Researcher: The site on this target is a chemical patchwork. Proline, leucine and tryptophan offer greasy surface, yet beside them lie exposed loop backbone, an acid and a lysine. How does a small helical protein cover the greasy parts without leaving the polar ones unsatisfied? The target is allophanate hydrolase from Bacteria, an enzyme that breaks down allophanate, and the chain used here may be one domain of it.

Target sequence: MVCGAHLAGQPLNWQLTERGATLKAKTTTAPNYRMYALAGGPPLRPGLILDKDNGDTIDVEVWSVPTQHFGSFVAGIPAPLGIGKITLADGSQVAGFICEPYGIEDAQDITHLKGWRAYLASLK
Starting binder sequence: GPPLSLPAAGERIFSPAFVANFREINRQAEEDPDSPYGKYFPAILGAALAERMQQYRVPPAIQEEVRRIVETSKDFDEVRARVMALLNA

Modelled complex:
């Protein structure tokens, strides 16, 4: 599960496709996540955090990554991001990007935009 | 282990996946120059190339020239052509 720079058409998508990954679904998270625009880059990246009380659905893509290449993909993920369990709208769980809490300290909350592509479209 | 030859490093750096991805980002940047991709395309491409050249142990002098190529080229295809010419020299 990816929600930012690894989405199809985004700057880091090649890290998935070079590994032979294939798009399996365009869907949303369950309605208990918040999304932040993290400091840093290039490229800009979002941070996704579970919030059971004040969450929303976030637009995501599910990619199938060949098992022999998953470890190297994970090793390339910079702090404060990591891989955790994400609940999708259909109730299933997938490995997906999460953000450590310290990573949002200077980040803009963009949950109301419900997805990374909408956030990028809002920038001028 | 010993580093790849510069031409071989170039082929690894500009993999089909990398090329397809950055042609698409380039197209988006040209379509909307005021978007984040339009404004920051050289920085995004430069950072990706820097990471890959370091991975394949491209000499620092060549990495510096690649930064200049990124800054002075009109689009991704020109960057690719000039960088490959440099690596094949």
């Amino acid at each position: 599960m990816v929600c930012g720079a690894h989405l199809a058409g985004q700057p880091l998508n090649w890290q998935l496709t070079e590994r032979g990954a294939t798009l399996k679904a365009k869907t949303t998270t369950a309605p208990n996540y918040r999304m932040y625009a993290l400091a840093g880059g290039p490229p800009l990246r979002p941070g996704l955090i579970l919030d059971k009380d004040n969450g929303d659905t976030i637009d995501v893509e599910v990619w199938s990554v060949p098992t022999q290449h998953f470890g190297s993909f994970v090793a390339g993920i910079p702090a404060p991001l990591g891989i955790g369990k994400i609940t999708l709208a259909d109730g299933s769980q997938v490995a997906g990007f999460i953000c450590e809490p310290y990573g949002i300290e200077d980040a803009q909350d963009i949950t109301h935009l419900k997805g990374w592509r909408a956030y990028l479209a809002s920038l001028k | 282990g010993p580093p790849l030859s510069l031409p071989a490093a170039g082929e690894r750096i500009f993999s089909p996946a990398f090329v397809a991805n950055f042609r698409e980002i380039n197209r988006q940047a040209e379509e909307d120059p005021d978007s984040p991709y339009g404004k920051y395309f050289p920085a995004i491409l430069g950072a990706a190339l820097a990471e890959r050249m370091q991975q394949y142990r491209v000499p620092p002098a060549i990495q510096e020239e690649v930064r200049r190529i990124v800054e002075t080229s009109k689009d991704f295809d020109e960057v690719r052509a000039r960088v490959m010419a440099l690596l094949n020299a």

Modeller: One caution first: structures and verdicts alike are computed, and no affinity has been measured. In the starting model, the binder's second and third helices do most of the work. F18 and N21 meet the target's W14, with N21 also hydrogen-bonding to the loop backbone at Q10, P11 and W14. I25, Y37 and I44 cover the target's P11, P36 meets its L123, and R52 forms a salt bridge with its E18. This start is the current lead until something beats it.

Researcher: Trial 1 makes one change, I25→T, in the second helix. I25 lies against the target's Q10 and P11. What happens?

Modeller: The variant is predicted to bind more weakly, so the lead stays. The model settles on no reliable placement, so T25's contacts can't be read. Threonine is smaller and more polar than isoleucine, which probably suits the proline less well.

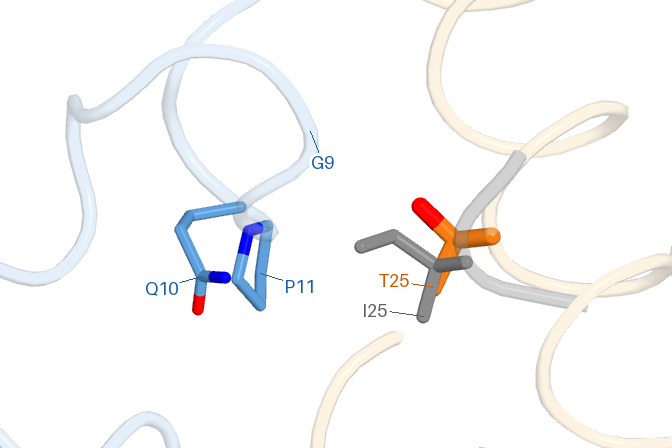
I25→T in close-up, with the old side chain in gray, the new one in orange and the target's G9, Q10 and P11 in blue. Dashes in these pictures mark polar contacts in a single prediction; the text goes by what most predictions agree on, which may be fewer bonds.

Researcher: Trial 2 is D34→W, in the loop between the second and third helices. D34 only grazes the target's K124. Does a large aromatic ring do more there?

Modeller: It comes out behind in the prediction, and the lead is unchanged. W34 has no dependable pose. One plausible factor is charge: tryptophan gives up an acid that sits near a lysine.

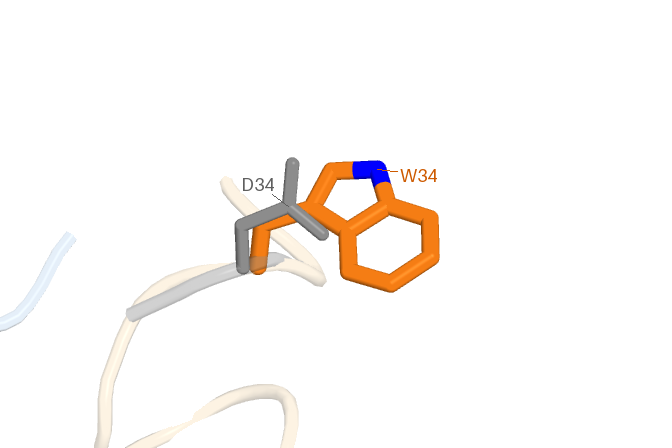
D34→W in close-up, where no target residue is close enough to be drawn.

Researcher: Trial 3 is P36→K, at the start of the third helix, where P36 rests against the target's L123. How does lysine fare?

Modeller: This change is predicted to diminish binding, and P36 stays. No trustworthy contacts emerge for K36. A charged side chain is likely a poor partner for leucine.

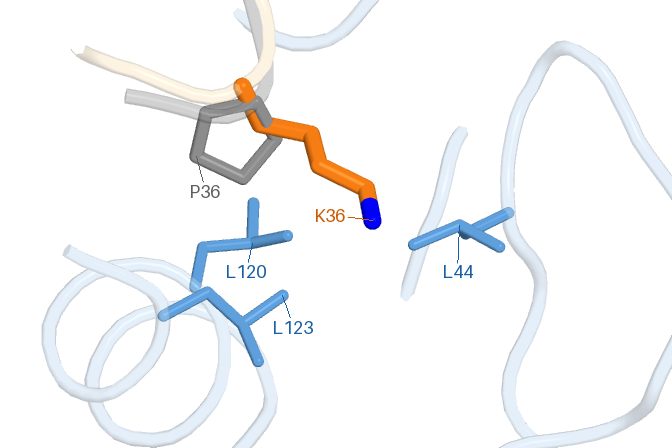
P36→K in close-up, with the target's L44, L120 and L123.

Researcher: Trial 4 pairs A43→E with I44→Y, both in the third helix. A43 sits at the edge of the target's P42, and I44 covers its P11. What does the pair do?

Modeller: The pair is predicted to bind more weakly than the current lead, so neither change is kept. Neither new side chain is placed with confidence. Adding a charge beside a proline may hurt, but the trial can't separate that from the larger, more polar tyrosine.

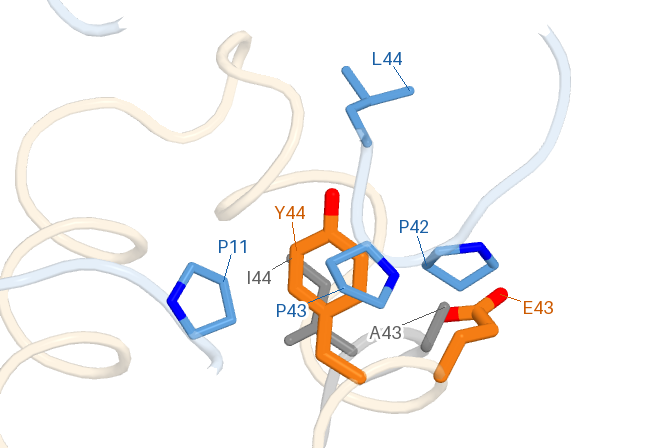
A43→E and I44→Y in close-up, with the target's P11, P42, P43 and L44.

Researcher: Trial 5 combines N21→H and I25→S in the second helix. N21 hydrogen-bonds to the target's backbone at Q10, P11 and W14 and touches the W14 side chain, while I25 covers Q10 and P11. What is the verdict?

Modeller: Binding is predicted to weaken, and the lead holds. The model gives no firm position for H21 or S25. Serine offers the proline far less greasy surface, which fits the result of I25→T, but histidine's share remains unknown.

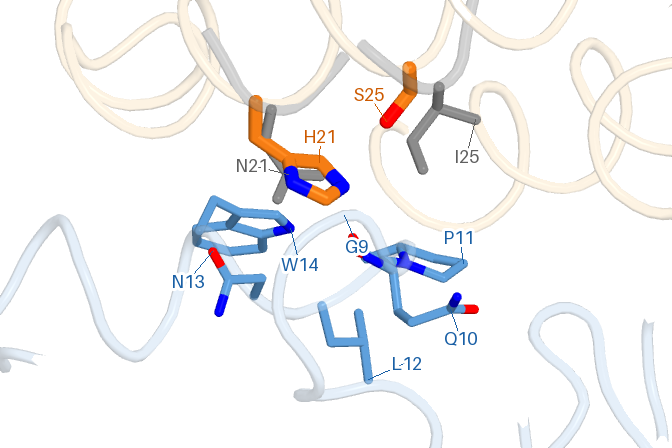
N21→H and I25→S in close-up, with the target's G9, Q10, P11, L12, N13 and W14.

Researcher: Trial 6 brings F18→K and Q28→R together. F18 lies against the target's W14, and Q28 hydrogen-bonds to the backbone of its G9. Do the two positive charges help?

Modeller: The double variant comes out behind in the prediction, so F18 and Q28 remain. Its contacts can't be read reliably. Lysine has no aromatic ring to set against the tryptophan, a likely cost, though arginine's effect is tangled up with it.

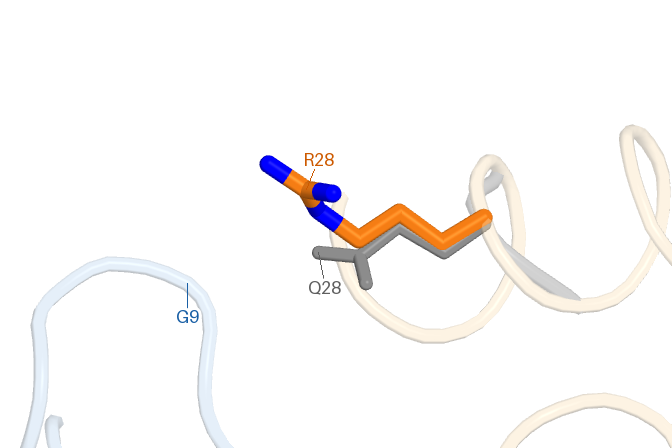
Q28→R in close-up, with the variant laid onto the earlier design's pose and the target's G9 drawn.

Researcher: Trial 7 takes N21 alone, as N21→F. The asparagine holds the target's loop backbone and touches W14. Can a ring replace it?

Modeller: Not according to the model, which expects weaker binding; N21 stays. F21 gets no confident placement. Phenylalanine's side chain can't hydrogen-bond to the backbone as asparagine does, and that is the probable reason.

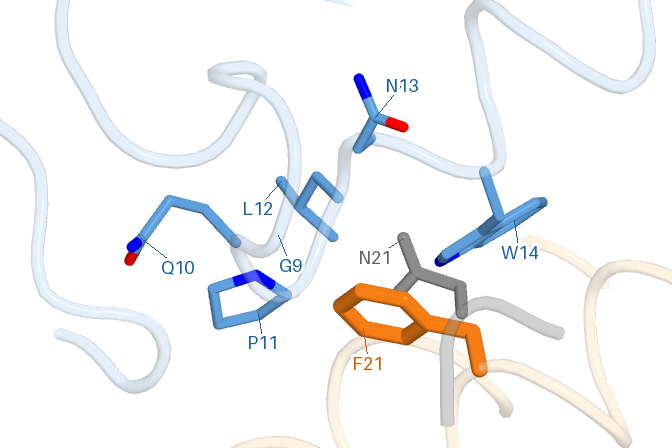
N21→F in close-up, with the target's G9, Q10, P11, L12, N13 and W14.

Researcher: Trial 8 changes two neighbours on the second helix, F18→N and N21→S. F18 covers the target's W14, and N21 bonds to the backbone beside it. How does the pair compare?

Modeller: It is predicted to bind more weakly, and the lead is untouched. Neither N18 nor S21 has a pose worth interpreting. Both replacements are small and polar, so the tryptophan probably loses greasy cover, but the two effects can't be told apart.

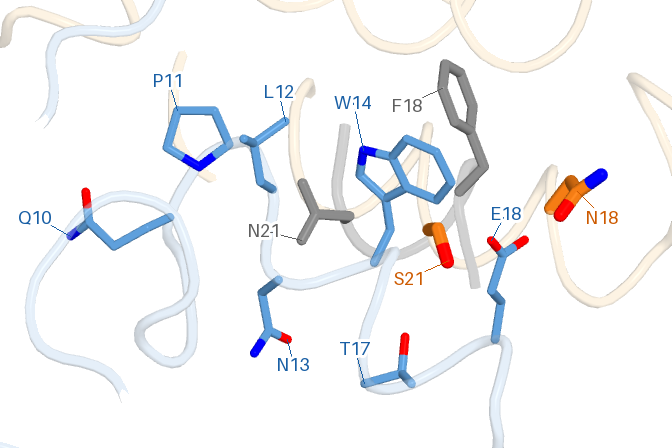
F18→N and N21→S in close-up, with the target's Q10, P11, L12, N13, W14, T17 and E18.

Researcher: Trial 9 joins N21→W to Y37→D. N21 makes its backbone bonds, while Y37, in the third helix, hydrogen-bonds to the target's Q10 and lies against Q10, P11 and L120. What follows?

Modeller: Predicted binding drops, and both original residues are retained. The new contacts are unresolved. An acid in place of an aromatic ring is likely unwelcome beside proline and leucine, yet N21→W may be responsible too.

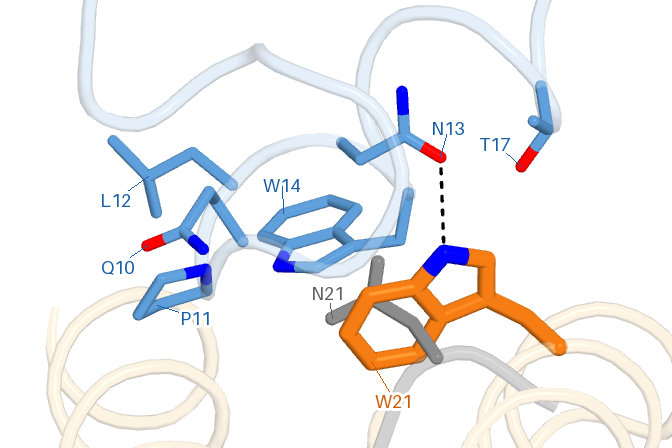
N21→W in close-up, with the target's Q10, P11, L12, N13, W14 and T17.

Researcher: Trial 10 is N21→Q on its own. Glutamine keeps the amide that N21 uses on the target's backbone at Q10, P11 and W14, but it is one carbon longer. Is the amide enough?

Modeller: Apparently not: the variant is predicted to bind more weakly, and N21 stays. Q21 isn't placed with confidence. Having the right chemical group may not suffice if the side chain is the wrong length.

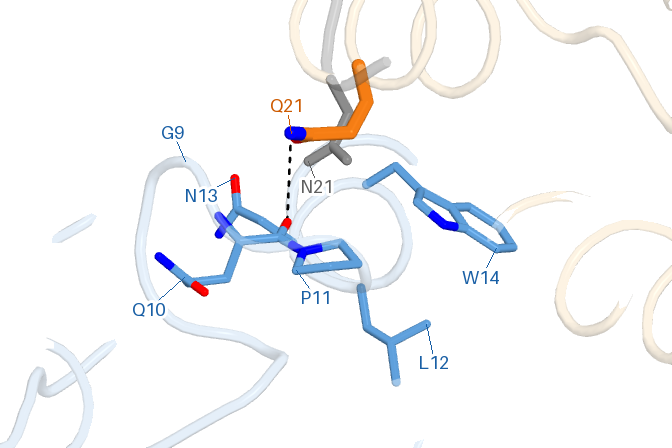
N21→Q in close-up, with the target's G9, Q10, P11, L12, N13 and W14.

Researcher: Trial 11 is Y37→F alone. It removes only the hydroxyl from a tyrosine that bonds to the target's Q10 and lies against Q10, P11 and L120. What does that do?

Modeller: It is predicted to bind much more tightly, so F37 is carried forward in a new current lead. F37 still covers Q10 and P11, without the hydrogen bond or the listed L120 contact. A shorter contact list doesn't explain so large a gain; perhaps a purely greasy ring is easier to bury here.

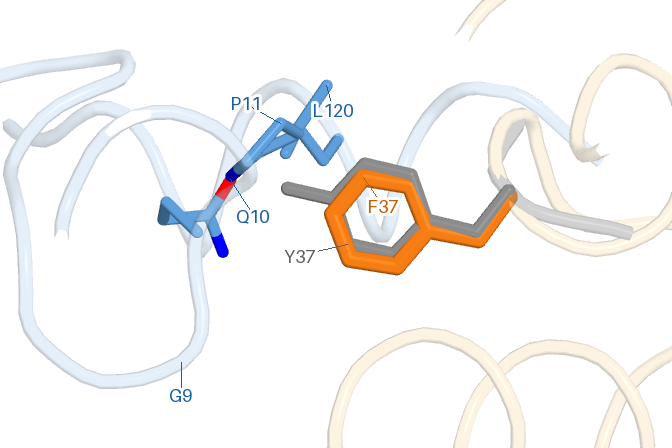
Y37→F in close-up, with the target's G9, Q10, P11 and L120.

Researcher: Trial 12 applies E24→S and F37→Y to that lead. E24 has only a marginal contact with the target's G9, while F37 covers Q10 and P11. How does this pair fare?

Modeller: It falls far behind in the prediction, and F37 stays. Y37 regains its hydrogen bond to Q10 and still meets P11, while S24 has no lasting contact. This agrees with trial 11, where the hydroxyl alone makes the difference, though E24→S may add to the loss.

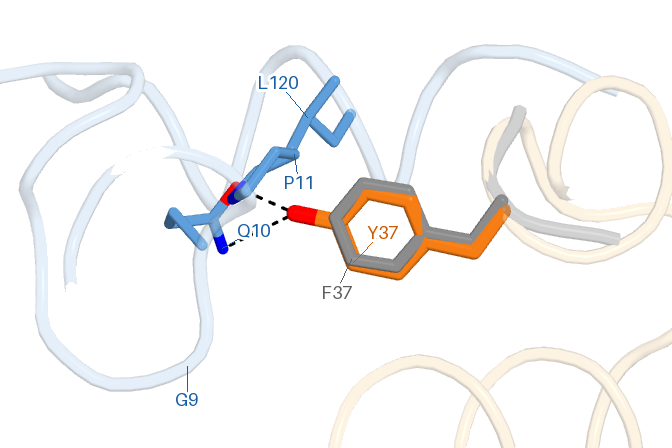
F37→Y in close-up, with the target's G9, Q10, P11 and L120.

Researcher: Trial 13 combines F18→L with D32→F. F18 lies against the target's W14, and D32, in the loop, comes just within reach of K124. What changes?

Modeller: The pair is predicted to bind much more weakly, so the lead stands. L18 still meets W14, but F32 finds no steady partner. Elsewhere, N21 loses its contact with the target's N13, I25 its contact with Q10, and Q28 its bond to G9. Losing an aromatic ring at 18 and an acid near the lysine could each contribute.

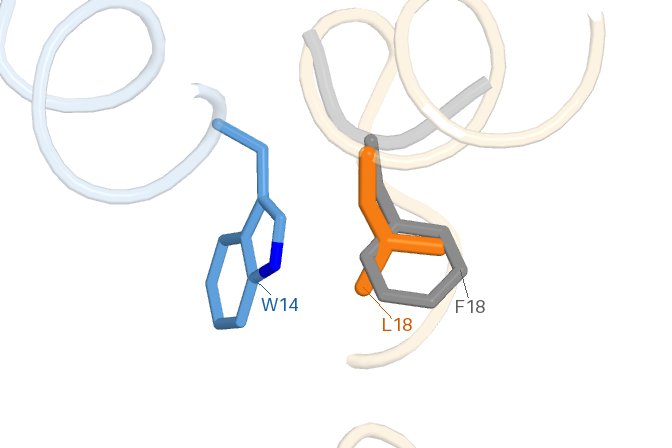
F18→L in close-up, with the target's W14.

Researcher: Trial 14 is F37→I alone, swapping the ring over the target's Q10 and P11 for a branched greasy chain. Does greasiness suffice?

Modeller: The model expects weaker binding, and F37 remains. I37 reaches P11 but no longer Q10. Nearby, N21 gains a backbone bond at P11 but loses those at Q10 and N13, along with its contact with N13, while A43 now touches P42. The flat aromatic ring probably covers this spot better than isoleucine does.

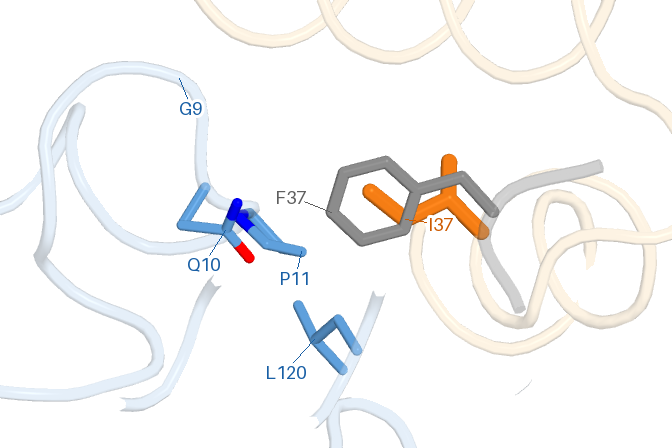
F37→I in close-up, with the target's G9, Q10, P11 and L120.

Researcher: Trial 15 pairs A17→E with I25→L. A17, at the start of the second helix, touches the target's T17 and E18; I25 covers its Q10 and P11. What is predicted?

Modeller: A large loss of binding, so both residues stay. Neither replacement has a reliable pose. Placing a glutamate near the target's own E18 invites repulsion between like charges, but I25→L could also matter.

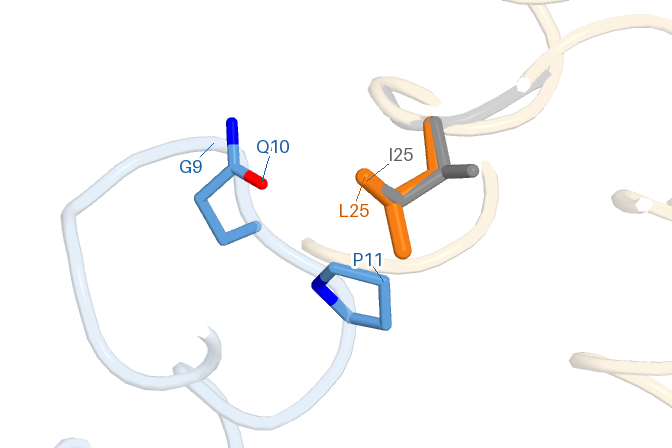
I25→L in close-up, with the variant laid onto the earlier design's pose and the target's G9, Q10 and P11 drawn.

Researcher: Trial 16 makes two charge changes, E24→K and D34→N. E24 is at the margin of the target's G9, and D34 is at the margin of L123 and K124. Where does this land?

Modeller: Well behind the current lead in the prediction, so neither change is kept. K24 does settle against G9, and N34 stays at the edge of K124. N21 gains a bond at P11's backbone but loses those at Q10 and N13, and its contact with N13. Removing an acid near K124 may cost something, but the pair isn't separated.

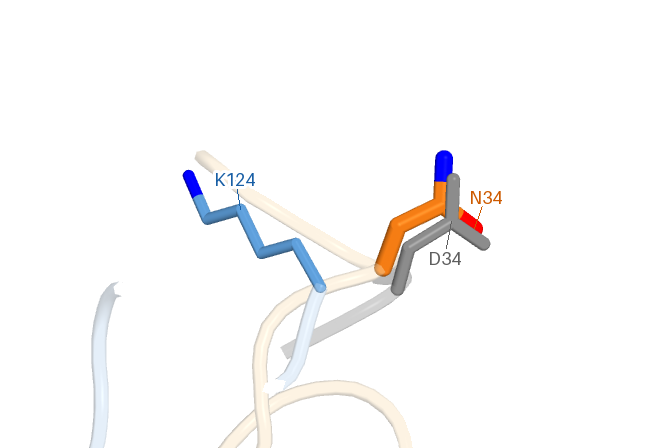
D34→N in close-up, with the target's K124.

Researcher: Trial 17 tests F18→L beside A47→V. F18 meets the target's W14, and A47, in the third helix, meets its P42. Does the new pairing matter?

Modeller: It is predicted to bind more weakly, and the lead is unchanged. L18 and V47 keep their predecessors' partners, but the N21 contact with N13, the I25 contact with Q10 and the Q28 bond to G9 all disappear, as in trial 13. Leucine's lack of an aromatic ring is a likely factor in both trials, though neither tests it alone.

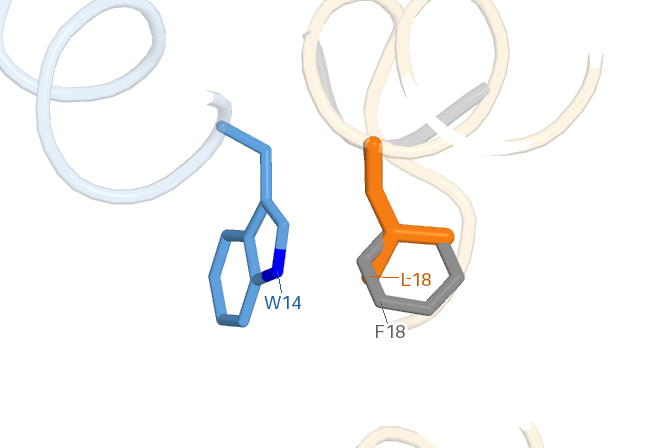
F18→L in close-up, with the target's W14.

Researcher: Trial 18 couples A17→I with I25→L. A17 touches the target's T17 and E18, and I25 its Q10 and P11. Is a greasy residue at 17 better received than glutamate?

Modeller: The pair is again predicted to bind much more weakly, and the lead keeps A17 and I25. The new contacts can't be trusted. Isoleucine may be too bulky for alanine's place, but the shared I25→L change could account for much of both losses.

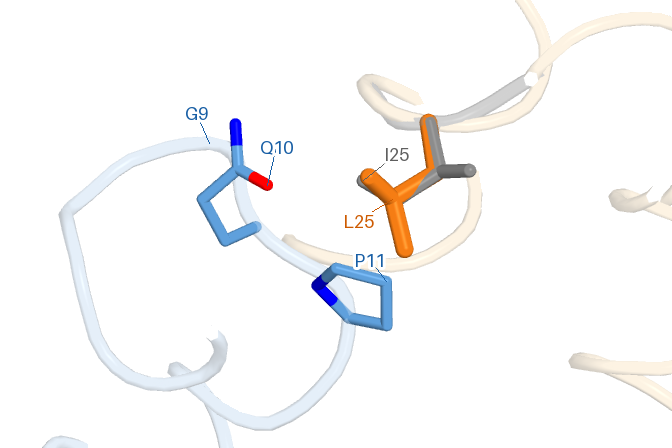
I25→L in close-up, with the variant laid onto the earlier design's pose and the target's G9, Q10 and P11 drawn.

Researcher: Trial 19 joins F22→Y to P36→V. F22, in the second helix, sits at the fringe of the target's P11 and W14, and P36 rests against L123. What does the model say?

Modeller: The pair is predicted to boost binding by a large margin, so both changes enter the current lead. Y22 hydrogen-bonds to P11's backbone and lies against that proline; V36 still covers L123. I25 loses its Q10 contact and Q28 its bond to G9, so those losses needn't be decisive. The added bond is a likely contributor, but the two changes are never separated.

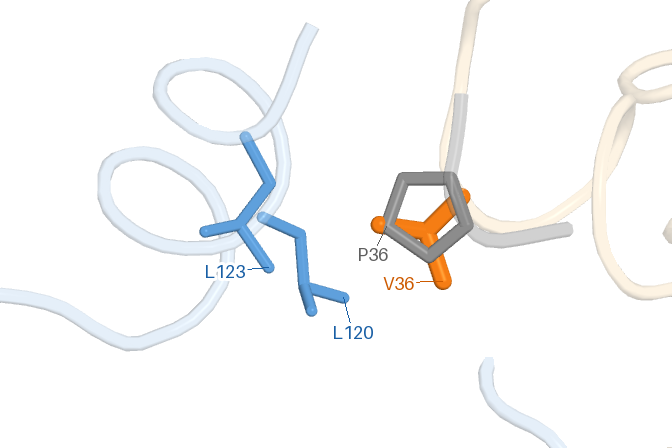
P36→V in close-up, with the target's L120 and L123.

Researcher: Which design finishes best, and how does it hold the site?

Modeller: The last lead does, carrying Y37→F, F22→Y and P36→V. It is predicted to bind much more tightly than the start.

Final binder sequence: GPPLSLPAAGERIFSPAFVANYREINRQAEEDPDSVFGKYFPAILGAALAERMQQYRVPPAIQEEVRRIVETSKDFDEVRARVMALLNA

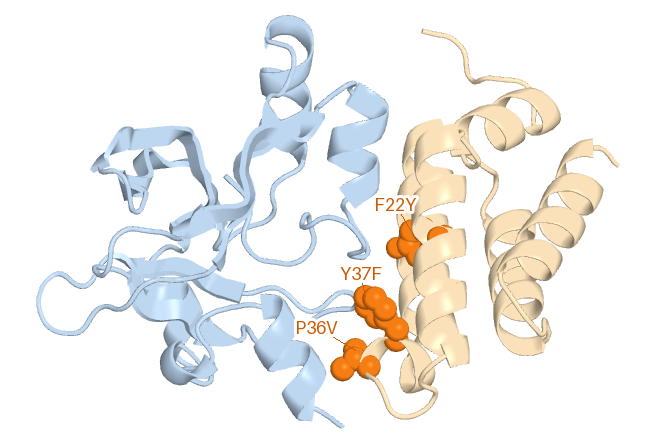
The whole final complex, with the target in pale blue, the binder in pale orange and the side chains that differ from the start shown as orange spheres.

Researcher: So what does this target want from a binder?

Modeller: The predictions favor greasy cover over the target's P11, with polar groups only where they meet a partner. At 37, phenylalanine beats tyrosine and isoleucine in single changes. At 25, isoleucine is preferred: threonine loses alone, and serine and leucine lose in pairs. At 18, an aromatic ring facing W14 looks best, though lysine, asparagine and leucine are tried only alongside other changes.

N21 is the polar anchor for the loop backbone. Phenylalanine and glutamine each lose there alone, so both the amide and its length seem to matter. Tyrosine at 22 may add a second anchor, and valine at 36 suits L123, but their gain is a joint one. Lysine at 36 is disfavored.

Around the edges, keep 17 small, a tentative lesson because both trials there also change I25. Keep acids near K124: D34→W loses alone, and the final model shows D32 in a salt bridge with that lysine. R52 pairs with E18 throughout, though no trial tests it. Above all, avoid trading a fitted side chain for one that merely has more charge or bulk, and judge a new hydrogen bond by the whole prediction, since the tyrosine at 37 has one and still falls behind.